Scientist: What surface does this antibody Fv cover on its target, the delta subunit of a bacterial pyruvate ferredoxin oxidoreductase?

The target sequence is: MYYVAKVDQEKCATYNCRQCTLFCPEANTLMFDEDKNAAYVVEDRCKGCALCVYVCSDLLKRDCITMEMVT

The starting design is: VH: QVQLVQSGAEVQKPGASVKVSCKASGYDSDLSLTNWVRQATGQGLEWMGWMLPDGGLTGYAQKFQGRVTLTRNTSISTAYMELTSLRSEDTAVYYCATYILTQEPGDPPQDYWGQGTLVTVSS VL: DIQLTQSPSSLSASVGDSVTITCRASQGIGKNLAWYQQRPGKVPEVLIYAASKLESGVPSRFSGSGSGTDFTLTISSLQPEDVATYYCQKEQAIDQTFGQGTRLEIK

Predicted complex (target, then binder):
């Protein structure tokens, strides 16, 4: 089991925000979907560092990204 | 009005250390992230490291790992970059640069740069 | 680490020309690419963020495009004040990378 970031894209899209993508250290992992106007995570590349959650929740107070366990 | 004011020019000998300050005003420091970038005369921009708003996490470019330390004193809104074991190729202008996260829908983060600090390393 | 390679390293063009500068990333970076202008003796200033979006106050003759690994800055109808060095930057708050720069001169 391991933890990955997951984006609530419906909630994320209401903000028209991509700022979390600036904080992911893994290439091609936390990206922005122009069609959905929301961020998304390529889960098999995510290392679980949670910086995106820190940005979205702690700094911006938007709570669009959570860390979820995968089994 | 956002301002980043850096400390004055420094001359150092090889093997010494330098500590450059960057005093911030005019924005909410809880939404800012500070980067340090240097530029040797006539050369390109070289990123050195970042520090989160609360100072809890820092990251460094691999080239500078072990030689650079970023700190801050929140009571005076000042960030510091210390570079040790100086060599002549460390002669450059050192910039602090801040991304300020935005709360308004659709707005990009705001990008501000300090005026730069010349550090000269010569025997 | 990701490297950004700009092309060309320098160029010279006339007022009114259209010029193109490219930036290639060693790995895909989505649209997380910014373009900076540094005029002689000045600090760098952002022109383009998110690969294609103009920073406030930037003339519409500047445009950016690309995603993944290949990115382009285009300056249409070149003006004398566009003399500068242009840098691409991996737009990332925590692990930034700059291209080596492209020096633009007006002939």
């Amino acid at each position: 089991m391991y933890y990955v970031a997951k984006v609530d894209q419906e909630k994320c899209a209401t903000y028209n925000c991509r700022q979390c993508t600036l904080f992911c250290p893994e290439a091609n992992t936390l990206m922005f979907d122009e069609d959905k106007n929301a961020a998304y995570v390529v889960e098999d590349r995510c290392k679980g560092c949670a910086l995106c959650v820190y940005v979205c929740s702690d700094l911006l107070k938007r709570d669009c990204i959570t860390m979820e366990m995968v089994t | 009005q956002v301002q980043l004011v850096q400390s004055g020019a420094e001359v150092q000998k090889p093997g010494a250390s330098v500590k450059v300050s960057c005093k911030a005003s005019g924005y909410d420091s809880d939404l800012s992230l500070t980067n340090w970038v240097r530029q040797a005369t006539g050369q390109g921009l070289e990123w050195m490291g970042w520090m989160l708003p609360d100072g809890g996490l820092t990251g460094y470019a691999q080239k500078f790992q072990g030689r650079v330390t970023l700190t801050r004193n929140t009571s005076i809104s000042t960030a510091y970059m210390e570079l040790t074991s100086l060599r002549s190729e460390d002669t450059a202008v050192y910039y602090c640069a801040t991304y300020i996260l935005t709360q308004e829908p659709g707005d990009p983060p705001q990008d501000y740069w300090g005026q730069g600090t010349l550090v000269t390393v010569s025997s | 680490d990701i490297q950004l390679t700009q092309s060309p390293s320098s160029l010279s063009a006339s007022v009114g020309d259209s010029v193109t500068i490219t930036c290639r990333a060693s790995q895909g970076i989505g649209k997380n690419l910014a373009w900076y202008q540094q005029r002689p003796g000045k600090v760098p200033e952002v022109l383009i963020y998110a690969a294609s979006k103009l920073e406030s106050g930037v003339p519409s003759r500047f445009s950016g495009s690309g995603s993944g690994t290949d990115f382009t800055l285009t300056i249409s109808s070149l003006q004398p004040e566009d003399v500068a060095t242009y840098y691409c930057q991996k737009e990332q708050a925590i692990d930034q990378t700059f291209g080596q720069g492209t020096r633009l001169e007006i002939k």

Colleague: It covers two helical stretches, one bearing Q19, L22 and F23, the other L51, Y54, V55, D58, L59 and L60, plus nearby loops. All structures and binding outcomes here are computed, not measured. H: and L: mark the antibody's heavy and light chains, and unprefixed residues are the target's. Numbering is sequential along each chain.

Scientist: Is the first step, H:L52→F with H:L57→K, bad news for binding?

Colleague: No, it's predicted to be good news. In CDR-H2, H:L52 touches F23 and Y54, while the larger phenylalanine also reaches L51, V55 and L59, plausibly filling that hydrophobic patch better. H:K57 settles against Y54. Both mutations enter the working design, the best so far, on which each new step builds.

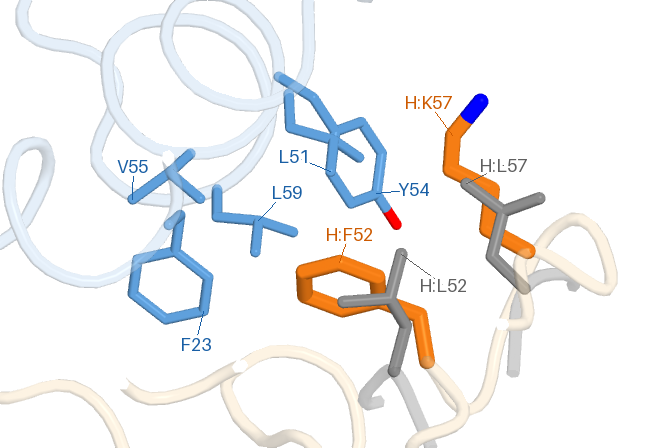
H:L52→F and H:L57→K, with old side chains gray, new ones orange, and target F23, L51, Y54, V55 and L59 blue. Dashes in these pictures mark polar contacts in a single prediction; the text goes by what most predictions agree on, which may be fewer bonds.

Scientist: Could H:L31→K, H:L101→F and H:T102→R cost the binder some grip?

Colleague: Yes, the predicted grip loosens. H:K31 loses leucine's contact with L59, and H:F101 keeps F23, V55 and L59 but misses Q19 and L60. The lost packing may explain it.

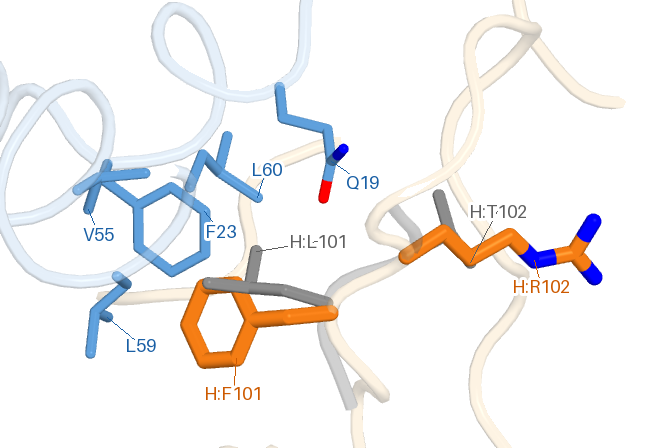
H:L101→F and H:T102→R with target Q19, F23, V55, L59 and L60.

Scientist: After L:I94→V and L:D95→R, how well does it bind?

Colleague: About as well as before, by prediction. Valine preserves the contacts with F23, C24 and P25 and adds L51, while L:R95, like the aspartate, only grazes P25. The working design stays unchanged.

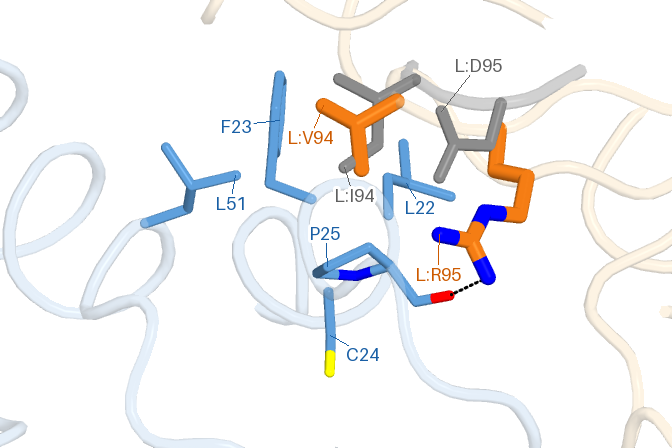
L:I94→V and L:D95→R with target F23, C24, P25 and L51.

Scientist: Rate H:L33→Q with H:P109→N as positive, negative or null for affinity.

Colleague: Negative, the prediction says. H:Q33 still meets F23, but H:N109 gives up proline's contact with Q19. The binder shifts, and H:F52 parts from Y54 and L59.

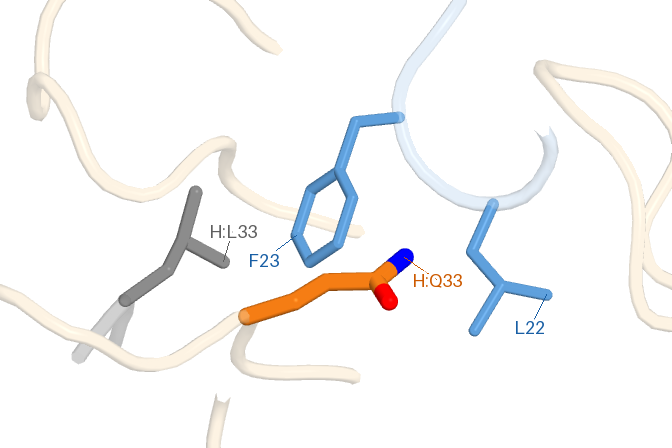
H:L33→Q with target L22 and F23.

Scientist: Give a verdict on L:A93→Q with L:I94→K: tighter, looser or the same?

Colleague: Looser, as modelled. L:A93 nestles against L22 and F23 and makes a backbone-to-backbone hydrogen bond with L22. Glutamine loses all that, perhaps because it is too long to fit. L:K94 retains only P25.

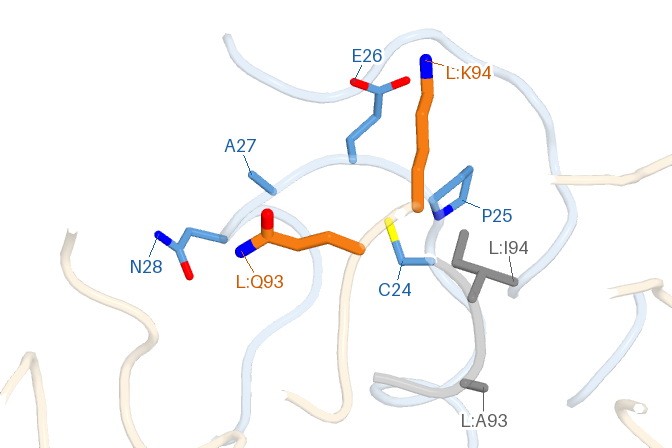
L:A93→Q and L:I94→K near target C24, P25 and E26, with the old binder laid onto the new pose.

Scientist: Is H:F52→P with L:K31→F bad news?

Colleague: Yes, predicted binding weakens. Proline merely brushes L51, where the aromatic ring spans the hydrophobic patch, and the pose moves. L:F31 gains packing against E34, apparently too little to compensate.

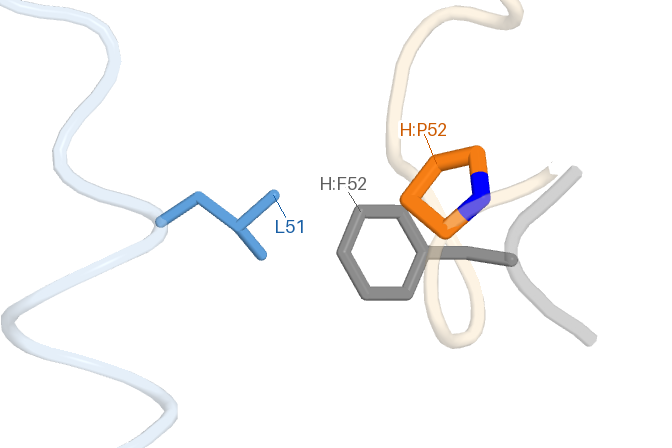
H:F52→P near target L51, with the old binder laid onto the new pose.

Scientist: Could H:L101→Y with L:A93→I cost some grip?

Colleague: Yes, the expected grip loosens greatly. No reliable pose emerges, so the new contacts are unknown. Both original residues sit against F23, and bulkier replacements may crowd it.

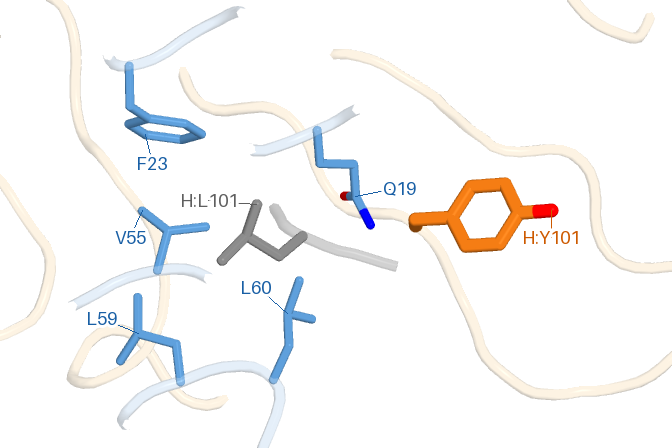
H:L101→Y laid onto the earlier design's pose, with target Q19, F23, V55, L59 and L60.

Scientist: How well does it bind after H:D54→Y and H:Q103→Y?

Colleague: Better than before, by prediction. H:Y54 trades a hydrogen bond with the target's Y54 for packing against L59. In CDR-H3, H:Y103 keeps the backbone bond to R62, adds a hydrogen bond to L59's backbone and rests on L60. Either ring could help by covering exposed leucine. Both join the working design.

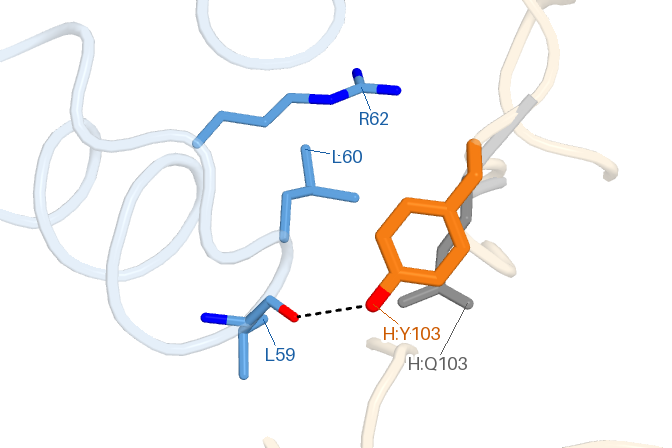
H:Q103→Y with target L59, L60 and R62.

Scientist: Is H:D30→G with L:D95→N positive, negative or null?

Colleague: Negative for predicted affinity. Both positions hardly touch the target before or after, so their own contacts don't explain it. H:Y54 does lose L59, possibly an indirect effect.

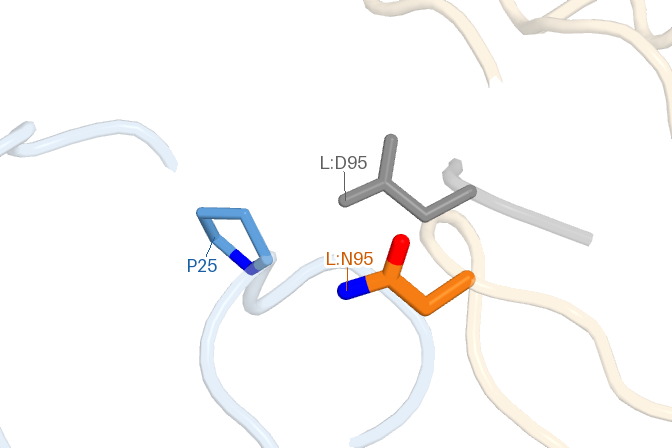
L:D95→N with target P25.

Scientist: Your verdict on H:Y54→D with L:D95→R?

Colleague: Much looser, as computed. H:D54 loses the ring's contact with L59 and only skims the target's Y54. L:R95 makes no lasting contact, and L:E91 leaves L22. These modest changes don't fully explain so large a drop.

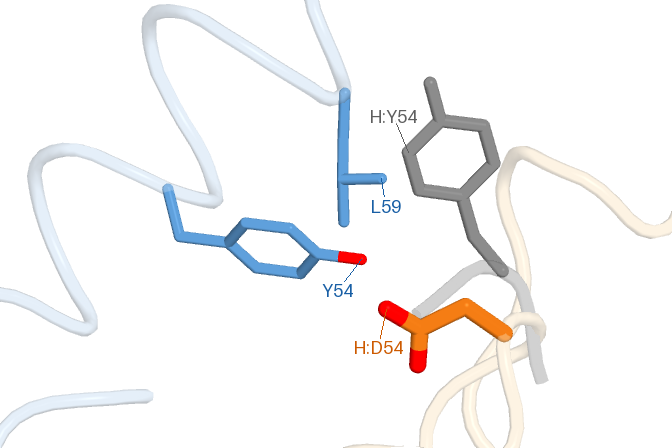
H:Y54→D with target Y54 and L59.

Scientist: Is H:K57→W with L:A93→Y bad news?

Colleague: Yes, very bad news for predicted binding. H:W57 meets C49 and L51 instead of Y54. L:Y93 still touches L22 but loses the backbone bond and F23, again suggesting little room there.

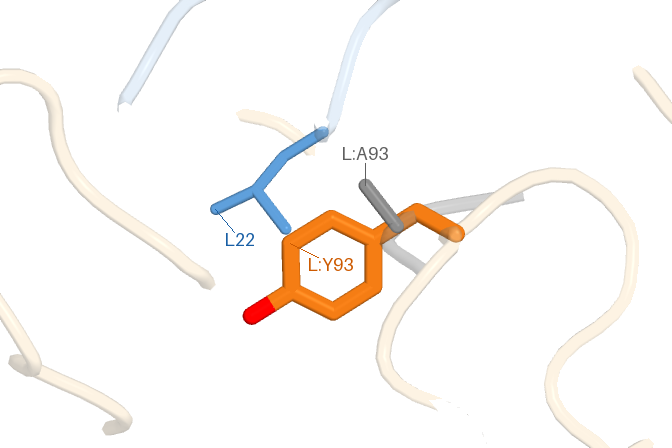
L:A93→Y near target L22, with the old binder laid onto the new pose.

Scientist: Could H:Y54→D, H:G55→K and L:I94→V cost some grip?

Colleague: No, the predicted grip tightens. This time H:D54 hydrogen-bonds to the target's Y54 and touches both it and L59. Where glycine offers almost nothing, H:K55 lies along Y54 and forms a salt bridge with D58. L:V94 keeps F23 and P25. The aspartate's value seems to depend on its neighbours, though no mutation is tested alone. All three enter the working design.

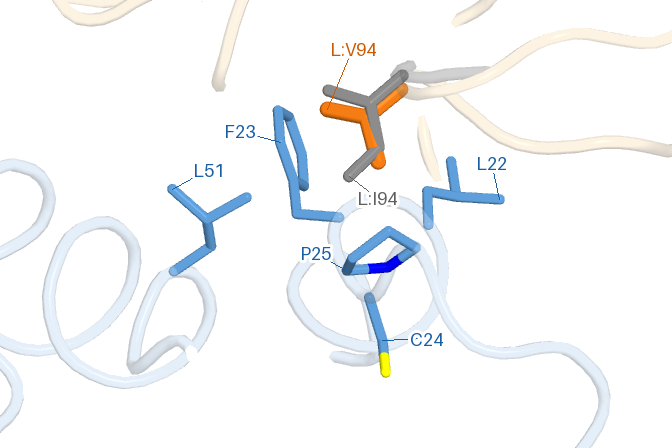
L:I94→V with target L22, F23, C24, P25 and L51.

Scientist: After H:L33→N and L:Q92→N, how well does it bind?

Colleague: Far less well, by prediction. H:N33 keeps F23 and gains a hydrogen bond to L22's backbone, but L:N92 loses glutamine's bond to C24's backbone, perhaps for lack of reach. The D58 salt bridge also goes.

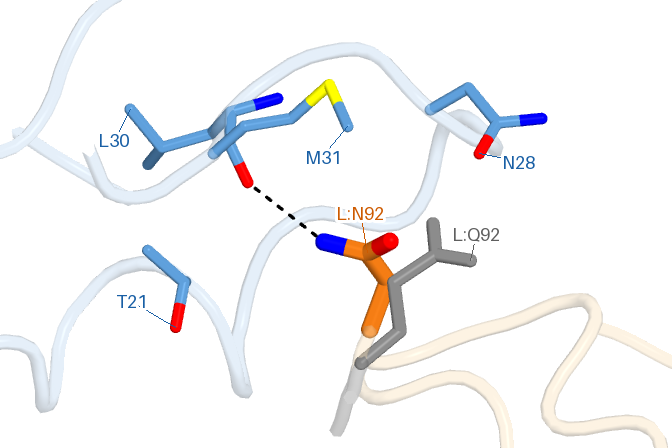
L:Q92→N near target T21, N28, L30 and M31, with the old binder laid onto the new pose.

Scientist: Rate H:L33→A, H:Y99→F and H:T102→V for affinity.

Colleague: Strongly negative, as modelled, with no trustworthy pose to inspect. Beforehand, H:L33 touches F23, H:Y99 touches L22 and F23, and H:T102's backbone bonds to Q19. Trimming the side chains around F23 may remove support.

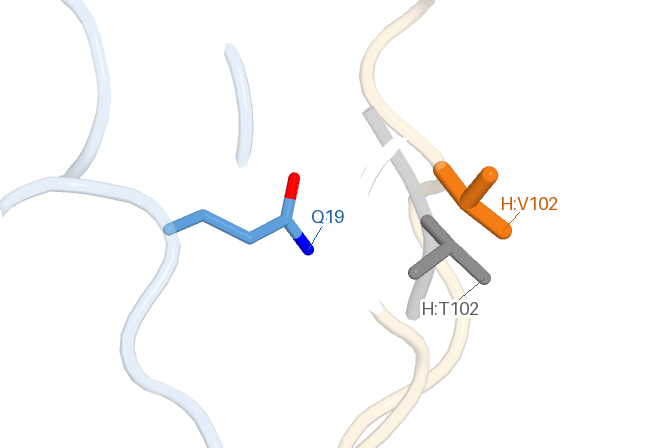
H:T102→V with target Q19.

Scientist: Tighter, looser or the same with H:D54→G and H:T102→S?

Colleague: Far looser, by prediction. H:S102 keeps the backbone bond to Q19, but H:G54 loses Y54 and L59, and the neighbouring salt bridge to D58 breaks. Glycine may leave CDR-H2 too flexible.

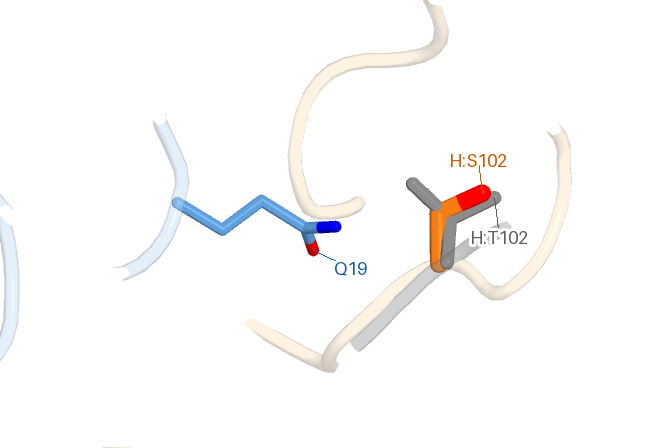
H:T102→S with target Q19.

Scientist: Is H:L33→E with L:G30→S bad news?

Colleague: Yes, predicted binding falls sharply, and the pose is uncertain. L:G30 only grazes N28, whereas H:L33 lies against F23. Burying a charge beside that ring could be costly, but that is an inference.

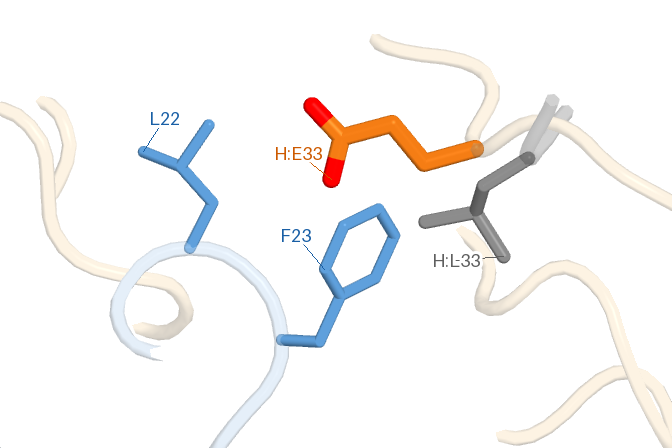
H:L33→E with target L22 and F23.

Scientist: Could H:F52→Y with L:I29→L cost some grip?

Colleague: Yes, the modelled grip loosens a great deal. H:Y52 touches F23 and L51 but loses Y54, V55 and L59, and the D58 salt bridge disappears. The added hydroxyl may suit this nonpolar patch poorly. L:L29 stays peripheral.

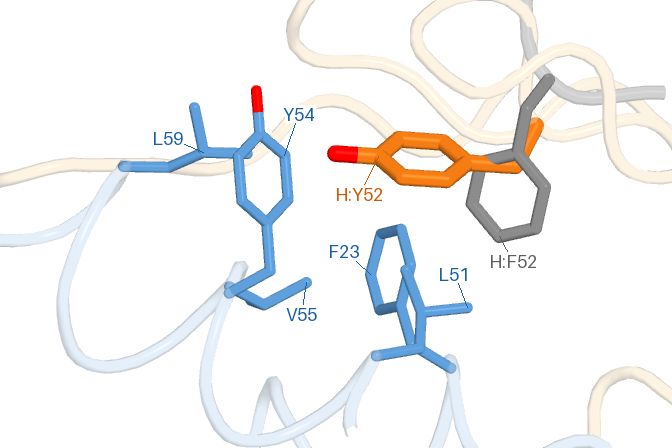
H:F52→Y near target F23, L51, Y54, V55 and L59, with the old binder laid onto the new pose.

Scientist: How well does it bind after L:I29→T and L:E91→Y?

Colleague: Much less well, as computed. L:Y91 packs more closely against L22 than glutamate does, and L:T29 remains marginal, but CDR-H2 loses contacts with L51, D58 and L59. A local gain may disturb the fit elsewhere.

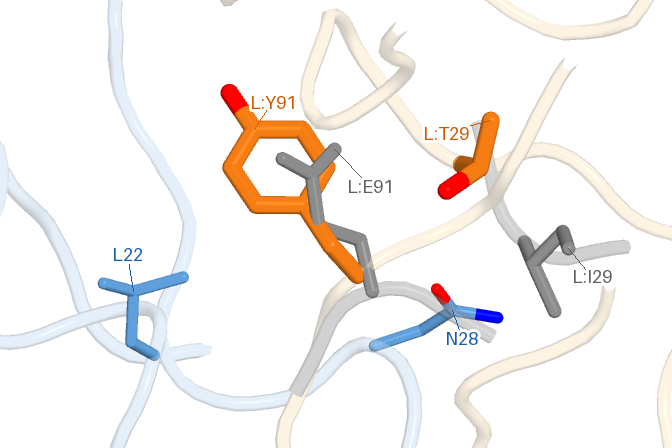
L:E91→Y and L:I29→T with target L22 and N28.

Scientist: Which design comes out best overall?

Colleague: The working design from step twelve, predicted to bind far better than the start, with a confidently modelled interface. It carries H:L52→F, H:G55→K, H:L57→K, H:Q103→Y and L:I94→V, with H:D54 restored.

Its sequence is: VH: QVQLVQSGAEVQKPGASVKVSCKASGYDSDLSLTNWVRQATGQGLEWMGWMFPDKGKTGYAQKFQGRVTLTRNTSISTAYMELTSLRSEDTAVYYCATYILTYEPGDPPQDYWGQGTLVTVSS VL: DIQLTQSPSSLSASVGDSVTITCRASQGIGKNLAWYQQRPGKVPEVLIYAASKLESGVPSRFSGSGSGTDFTLTISSLQPEDVATYYCQKEQAVDQTFGQGTRLEIK

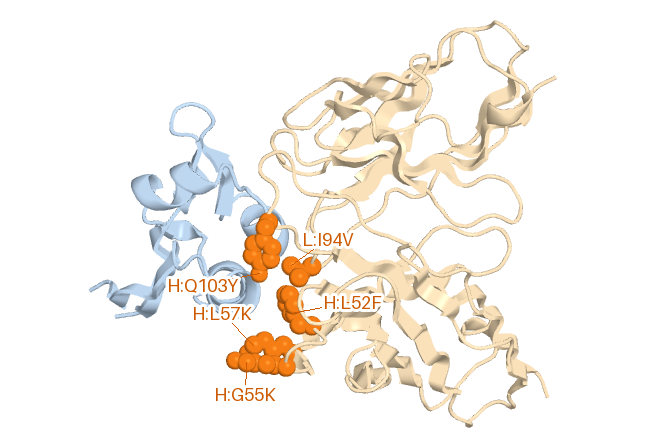
The final complex, with the target pale blue, the binder pale orange, and side chains that differ from the start as orange spheres.

Scientist: So what does this target want from a binder?

Colleague: The predictions favor closely fitted hydrophobic cover over F23, V55, L59 and L60, supplied by phenylalanine at H:52, leucines at H:31, H:33 and H:101, and tyrosines at H:99 and H:103. They favor a small alanine at L:93, whose backbone bonds to L22, and accept valine or isoleucine at L:94. Around that core they favor polar partners: H:D54 for the target's Y54, H:K55 for D58, and L:Q92 for C24's backbone, with H:K57 lying against Y54.

They disfavor variants with small or polar residues at H:33, bulk at L:93, aromatic rings at H:101, proline or tyrosine at H:52, or glycine at H:54. Because every step combines mutations, these are patterns rather than isolated effects, but they suggest that the core needs side chains of matching shape, and that extra size alone is not enough.